# Designing a minibinder against a Methanoperedens PIN domain

The surface this binder covers is made of several short helical stretches and neighbouring loops, where leucines, isoleucines and valines lie among polar and charged side chains. It belongs to a PIN domain-containing protein from an unclassified Candidatus Methanoperedens.

Target sequence: MLQFLVDANVFVAAIKNPEKKARTLDLILELVSSEEIRLVGNDLLLLEFKKYSEKFQSDMALHLLKLLRDKMTIVELDADYIKNCIKYFPKNEIVDIVHAATCLQENSILITNDKHFDKISQNKIIEVWSISEAIENLL

Starting binder, 87 residues: EESLFAKIKKKLKKLAKKRNGNIVVKILIAFFDSIEDFDDEEDLEELYEALSDDSDNLERIFEIVSRLKGGNDDDFEILFELAEEEQ

Structure prediction before any mutation:
């Protein structure tokens, strides 16, 4: 069973320009609908999704938020995984560190376009897929 | 004789047991353990006092740790909001 953490920038990409980013929307719909896929997250990620859905205030954003929240397992993150990830990021990227630590603890693939994850991915600490790579692999 | 730094680490571990599963506390522990250089003993004393307070004011504790880490950024805003909700 494949496990993923969907970074907030993937959600934003789908809801900001849905006509231009139809493939990103298709990716999210596959992630939430597939019985072969498990989504993991943390309380910080859930709060990010909620805040972005409020910012855009579209029917699509509210619907996608509900689907993601219902599919996502919120994990209890151990501080040791956070500590192990810190050195791969600039000191002030707390949110990115937390999401990387969640993926490390749960053996999950991170889906994101954020270049801040390049170092941790190059060191093979976690597996990171861009939006384009996730589309190619899953759709 | 225990250093102030060691006393603070003990207090953070006690807070983690009291607030089991709290992600803000887990972030605080990880970031405090990662601090290699700090020279503001006043902030350390303030942190120790905040951790010794019965109120468990996570927002105040996180604010002090963020100062020790070296300032504010956009990510701290969402973490402060999460810390406030956990109270």

All structures and effects on binding here come from computation, not from measurement. Each variant is built on and compared with the baseline, the best design up to that point.

## K26Q

K26Q, in binder helix 2, is predicted to strengthen binding greatly. The starting design cannot be placed reliably on the target, whereas Q26 rests against target A79 and hydrogen-bonds to its backbone. A neutral amide probably suits this exposed backbone better than a long, charged lysine. This variant becomes the baseline.

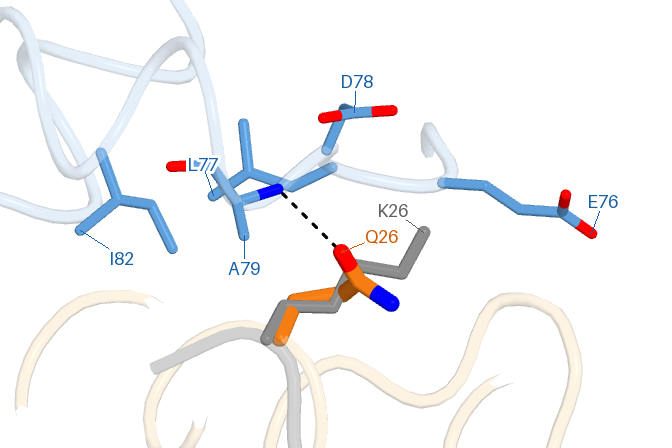
K26Q beside target L77, D78, A79 and I82, with the old side chain gray, the new one orange and target residues blue. These views use one predicted model apiece and draw its polar contacts as dashes; a bond that most other predictions lack is treated as absent in the text.

## G21S

The loop replacement G21S is expected to reduce affinity. Glycine only grazes target E76, while serine hydrogen-bonds to it, and binder I23 and D75 gain contacts with target L77 and I94, respectively. These gains do not explain the decline, and G21 stays.

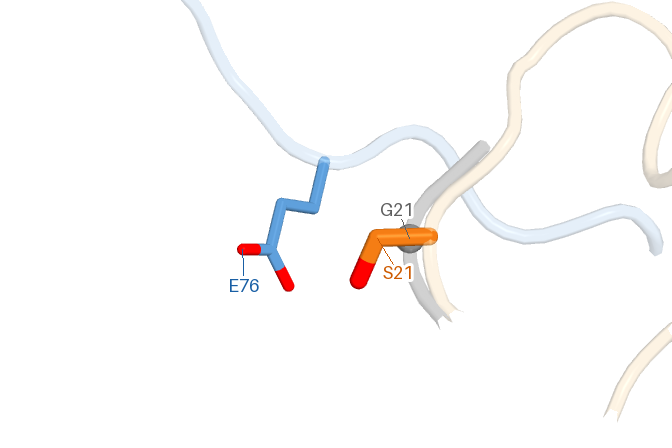
G21S next to target E76.

## I23L, I27V and I78M

Together, I23L, I27V and I78M are predicted to strengthen binding, and all are kept. In helix 2, I23 lay against target N42, but L23 reaches the nonpolar L44, L77 and V98, while the smaller V27 eases away from target V98. In helix 5, M78 retains target L44, L47 and E48 but loses K51. Binder D75 also gains a hydrogen bond to the backbone of target V95. Better hydrophobic burial is plausible, though no single replacement can be credited.

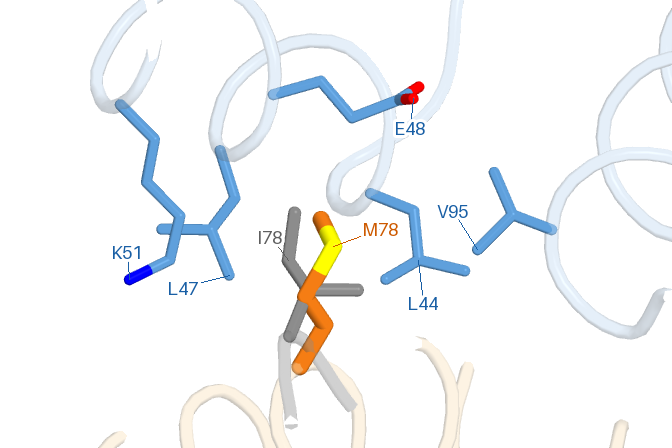
I78M among target L44, L47, E48, K51 and V95.

## D53Q and L79I

Affinity is expected to rise with D53Q and L79I, which both enter the baseline. Position 53, in helix 3, stays off the target. In helix 5, the β-branched I79 keeps target I94 but gives up L44. Nearby, binder M78 picks up target K51 and V95, and binder D75 trades V95 for N92. The benefit may come from this resettling of the helix.

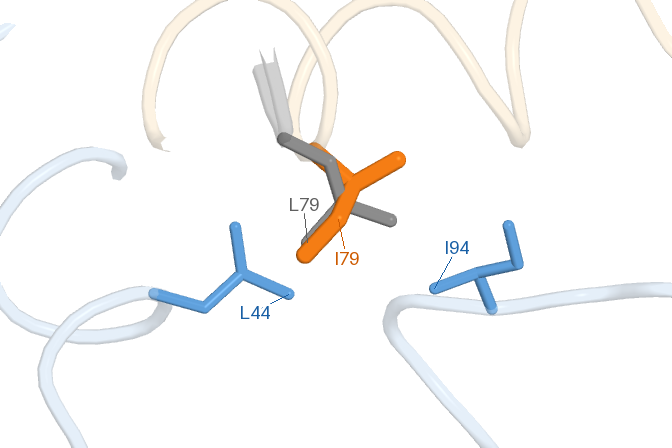
L79I with target L44 and I94.

## I29R, G70S and E81D

The combination of I29R, G70S and E81D is predicted to weaken binding and is dropped. Arginine largely loses the contact that I29 made with target A79, and loop position 70 still only brushes target N92. The shorter D81 preserves the salt bridge to target K51 but no longer reaches L47. Reduced nonpolar contact at either 29 or 81 could be responsible.

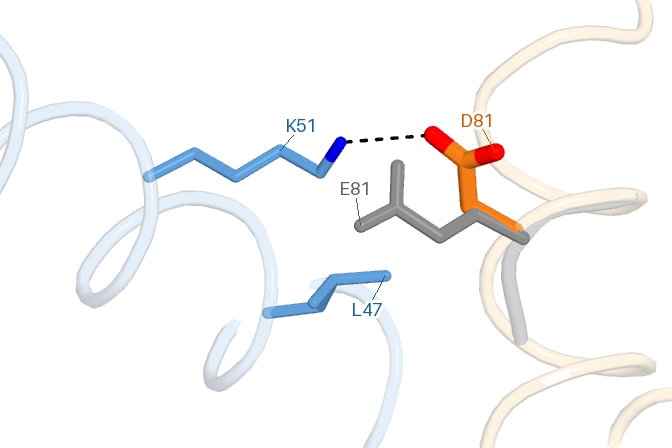
E81D near target L47 and K51.

## Q26N and F31A

Q26N with F31A is expected to reduce affinity sharply, so the baseline stands. The model no longer finds a dependable binding arrangement. Asparagine may be too short for the bond Q26 made to the backbone of target A79, and alanine lacks the ring that covered target I86 and I94. Either could undermine helix 2's hold.

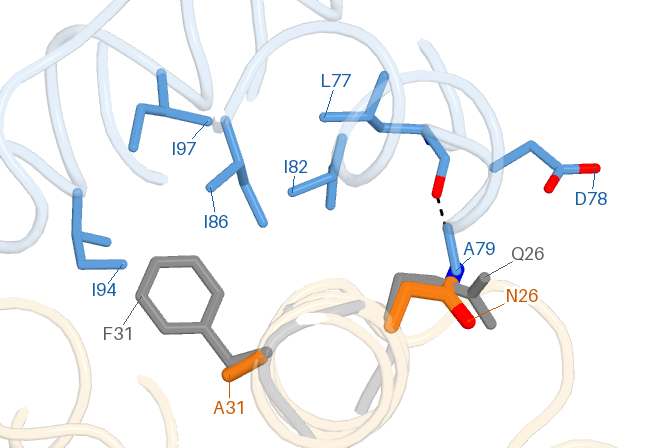
Q26N and F31A with target A79, I82, I86, I94 and I97.

## R19E

Weaker binding is predicted for R19E, which is not retained. Neither side chain at this helix 1 position makes lasting contact with the target, although binder D75 shifts from target N92 back to V95. The charge reversal may act indirectly, but the contacts offer no clear cause.

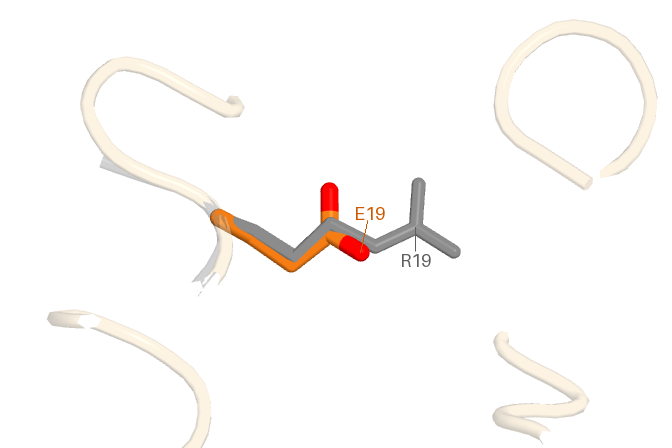
R19E, with no target residue close enough to draw.

## G21K, F31M and E85I

G21K, F31M and E85I leave predicted affinity essentially unchanged and are not adopted. Positions 21 and 85 remain at the fringes of target E76 and L47, respectively. M31 keeps target I94 but loses I86, and binder F62 loses I94. A large, flexible hydrophobe seems tolerable at 31, at least in this combination.

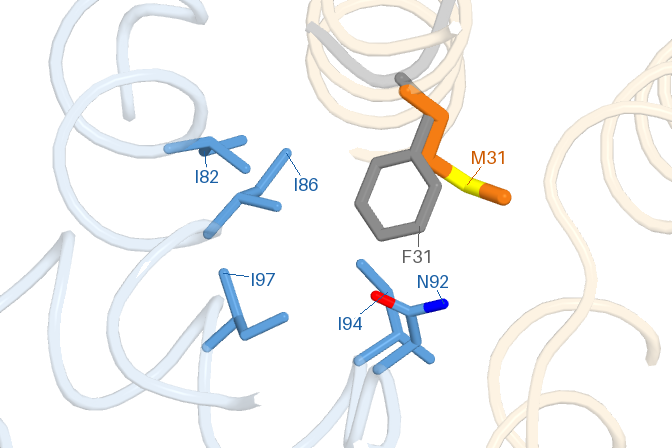
F31M among target I82, I86, N92, I94 and I97.

## G71Q and L82R

Pairing G71Q with L82R is predicted to weaken binding substantially, and both are discarded. In the loop, Q71 gains contact with target K91 and a hydrogen bond to the backbone of N92. In helix 5, however, R82 abandons target D43 and L44, which leucine covered, and binder E81 loses target L47. Arginine forms no salt bridge with the target's D43, so lost packing may outweigh the new polar contact.

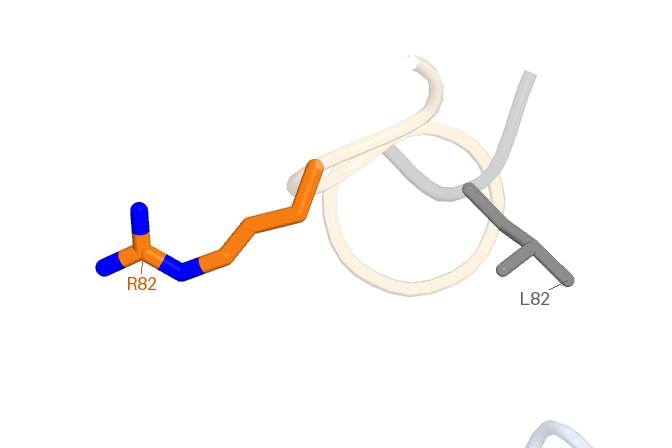
L82R, with the old binder laid onto the new pose and no target residue close enough to draw.

## G21S and D75E

G21S combined with D75E is expected to enhance affinity, making this the new baseline. S21 now has no persistent target contact. At the start of helix 5, D75 bonded to the backbone of target E93, which put like charges close together. The longer E75 hydrogen-bonds to target N92 instead. Since G21S alone was unfavorable earlier, relief of that repulsion is an attractive explanation, though D75E is not tested alone.

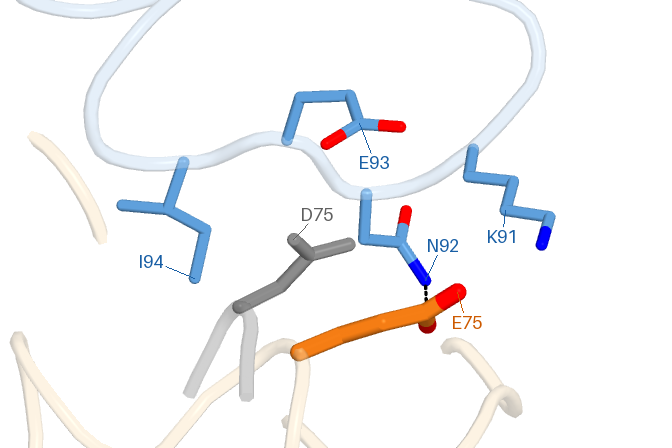
D75E beside target K91, N92, E93 and I94.

## I29L, K69M and E85I

A large loss of affinity is expected from I29L, K69M and E85I, so none is kept. L29 still meets target A79, and position 85 remains peripheral. In helix 4, M69 loses the contact lysine made with target N92, and binder F31 and G70 also let go of that residue. Binder D73 gains a hydrogen bond to target N92 and binder D33 a salt bridge to target K83, apparently without compensating.

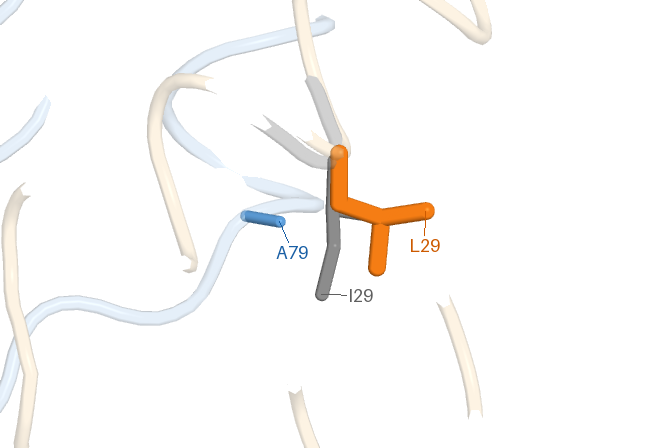
I29L against target A79.

## R19E, N20P and I61L

R19E, N20P and I61L are predicted to weaken binding severely and are set aside. None of the original residues, in helix 1, the following loop and helix 4, holds onto the target, yet the variant has no reliable docked position. An effect on the binder's own fold is possible, but the contacts cannot establish it.

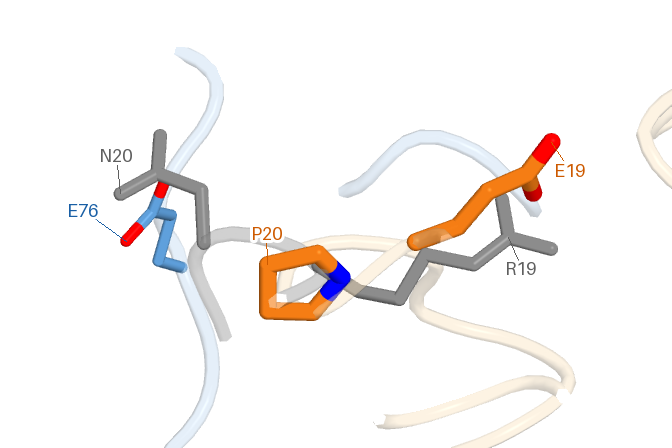
N20P and R19E with target E76.

## F31V and E75D

With F31V and E75D, affinity is expected to fall, and the baseline is unchanged. F31 spanned target I86, N92 and I94, whereas the small valine only skims I94. D75 stays beside target N92 without the hydrogen bond. Binder F62, K69 and G70 lose contacts too, suggesting that this whole side of the interface loosens.

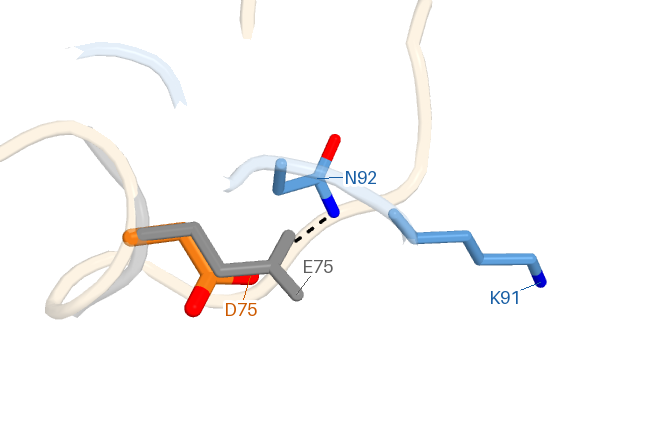
E75D near target K91 and N92.

## Q26E and E75D

The Q26E and E75D variant is predicted to weaken binding and is not carried forward. E26 keeps the hydrogen bond to the backbone of target A79 but brings a negative charge close to target D78. D75 again lacks the bond to target N92, and binder K69 loses that contact. Both repulsion and lost bonding may contribute.

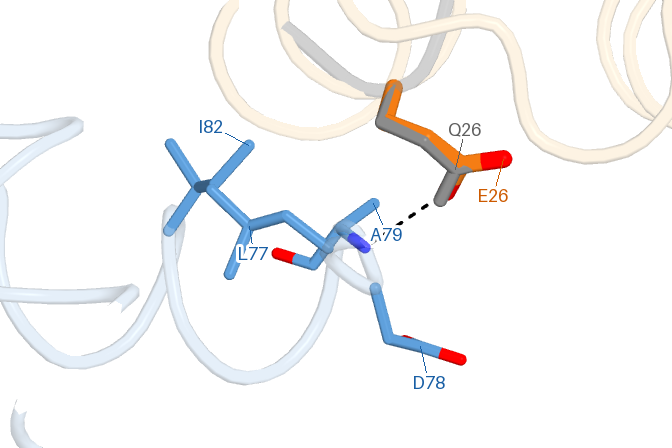
Q26E with target L77, D78, A79 and I82.

## F76S

On its own, F76S in helix 5 is expected to reduce affinity greatly, so phenylalanine stays. The ring lay across target N92 and I94, while serine hardly reaches I94. Binder F31, K69 and G70 all lose target N92 as well. F76 therefore seems both to cover the target and to support the residues around it.

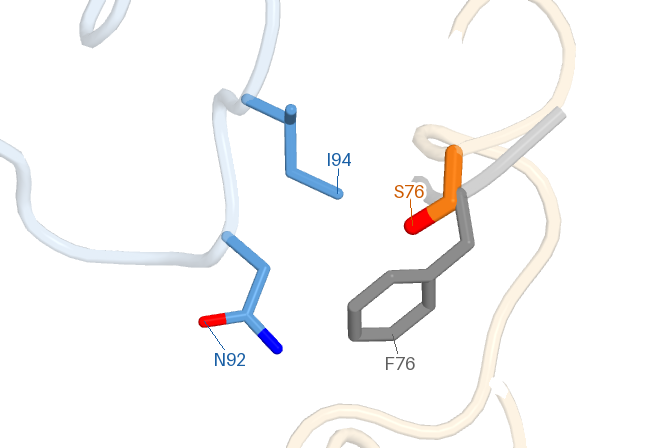
F76S next to target N92 and I94.

## K69G and M78D

Much weaker binding is predicted for K69G with M78D, and the pair is dropped. The complex can no longer be modelled with confidence. Glycine removes the side chain that met target N92 and may destabilize helix 4. Aspartate would place a charge where methionine lay against target L47, V95 and the acidic E48. Their separate effects are unknown.

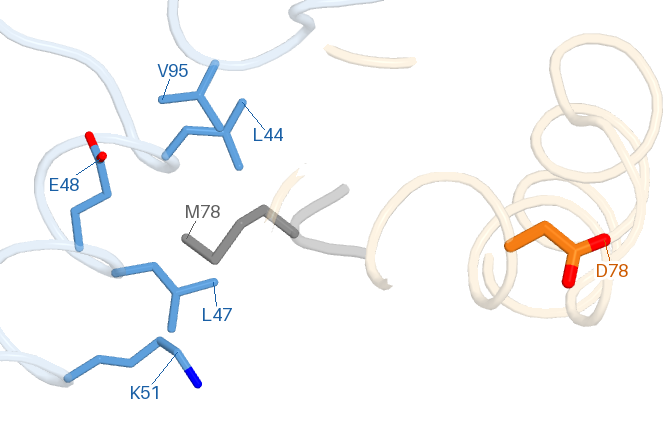
M78D, with the variant laid onto the earlier design's pose, among target L44, L47, E48, K51 and V95.

## V65L and E75D

V65L plus E75D is predicted to weaken binding considerably and is not adopted. Position 65, in helix 4, stays clear of the target. D75 leaves target N92 for the backbone of I94 and V95, again approaching the like charge of E93, and binder E81 loses packing against target K51. The larger leucine might also disturb the binder internally.

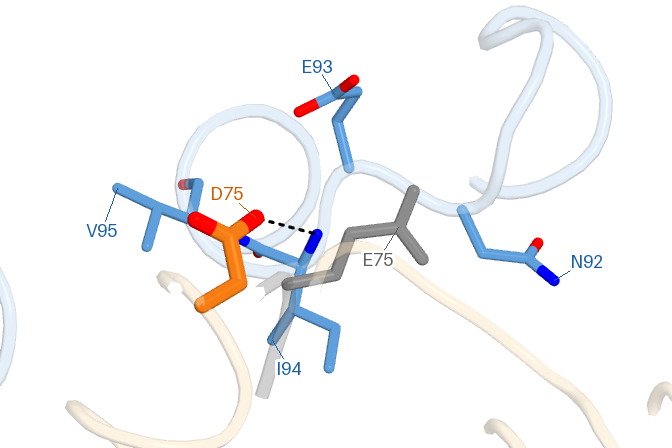
E75D, with the old binder laid onto the new pose, beside target N92, E93, I94 and V95.

## M78S

M78S is expected to reduce affinity, leaving methionine in place. M78 stretched across target L47, E48, K51 and V95, but serine makes only glancing contact with L44, L47 and V95. Binder E75 also loses its hydrogen bond to target N92. As isoleucine packed here too, the site probably calls for a sizeable hydrophobe.

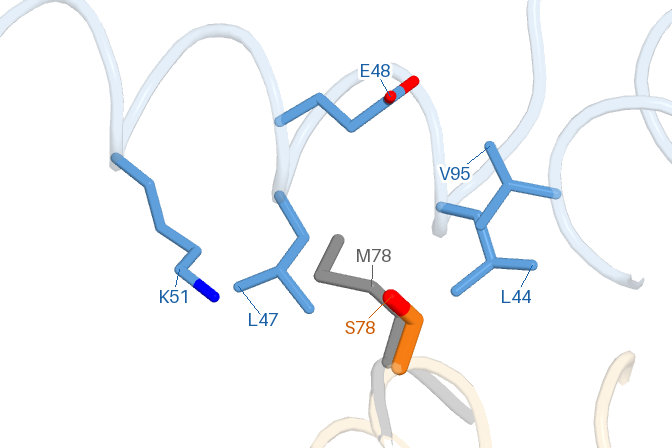
M78S among target L44, L47, E48, K51 and V95.

## N20P, G71L and E85I

No appreciable change in affinity is predicted for N20P, G71L and E85I, so the baseline remains. P20 stays off the target and I85 at its edge. L71 settles against target N92 while binder K69 and G70 lose it, perhaps an even trade. The result also suggests that N20P and E85I alone do not account for the large declines seen earlier.

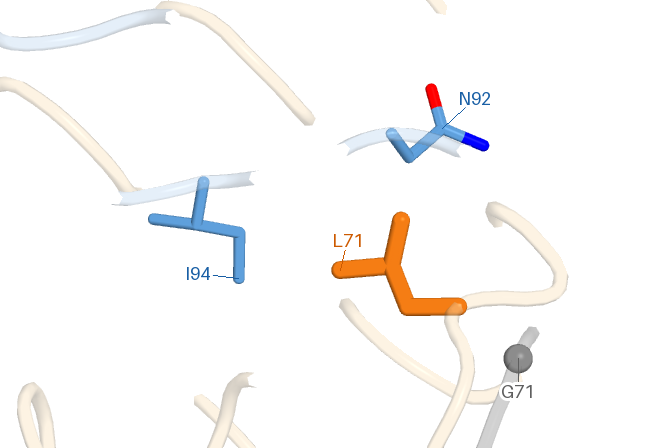
G71L with target N92 and I94.

## The resulting design

The best design carries G21S, I23L, K26Q, I27V, D53Q, D75E, I78M and L79I. It is predicted to bind far more strongly than the start, with a confidently modelled interface.

Final sequence: EESLFAKIKKKLKKLAKKRNSNLVVQVLIAFFDSIEDFDDEEDLEELYEALSQDSDNLERIFEIVSRLKGGNDDEFEMIFELAEEEQ

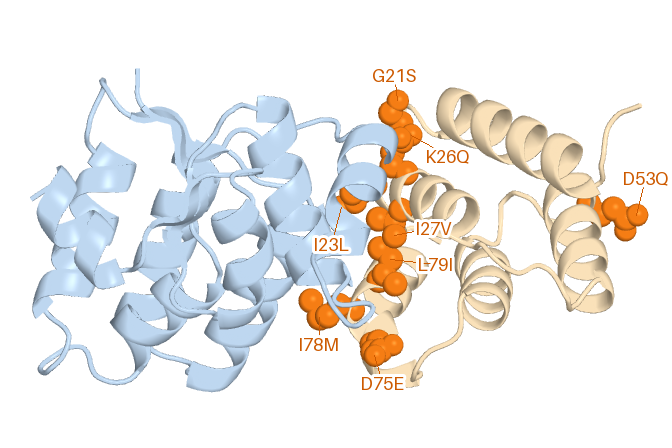
The whole final complex, with the target pale blue, the binder pale orange and side chains that differ from the start as orange spheres.

## What this target wants from a binder

The predictions favor large nonpolar side chains over the target's hydrophobic patches. Binder F31, F62, F76 and I79 surround target I94, while binder L23, M78 and L82 cover the region formed by target L44, L47, V95 and V98. Single replacements directly support an aromatic ring at 76 and methionine at 78 over serine. Evidence for the other hydrophobes comes from combined changes or contacts alone.

Polar contacts appear to position those hydrophobes. The clearest preference is for glutamine at binder position 26, bonded to the backbone of target A79. The favored design also surrounds target N92 with binder K69, the G70 backbone and E75, and pairs binder E81 with target K51.

The predictions argue against small side chains at binder positions 31, 76 and 78, and more tentatively against charges at 78 and 82 or acids close to target D78 and E93. An added hydrogen bond does not guarantee better predicted affinity, and even positions away from the interface, such as binder R19, can matter.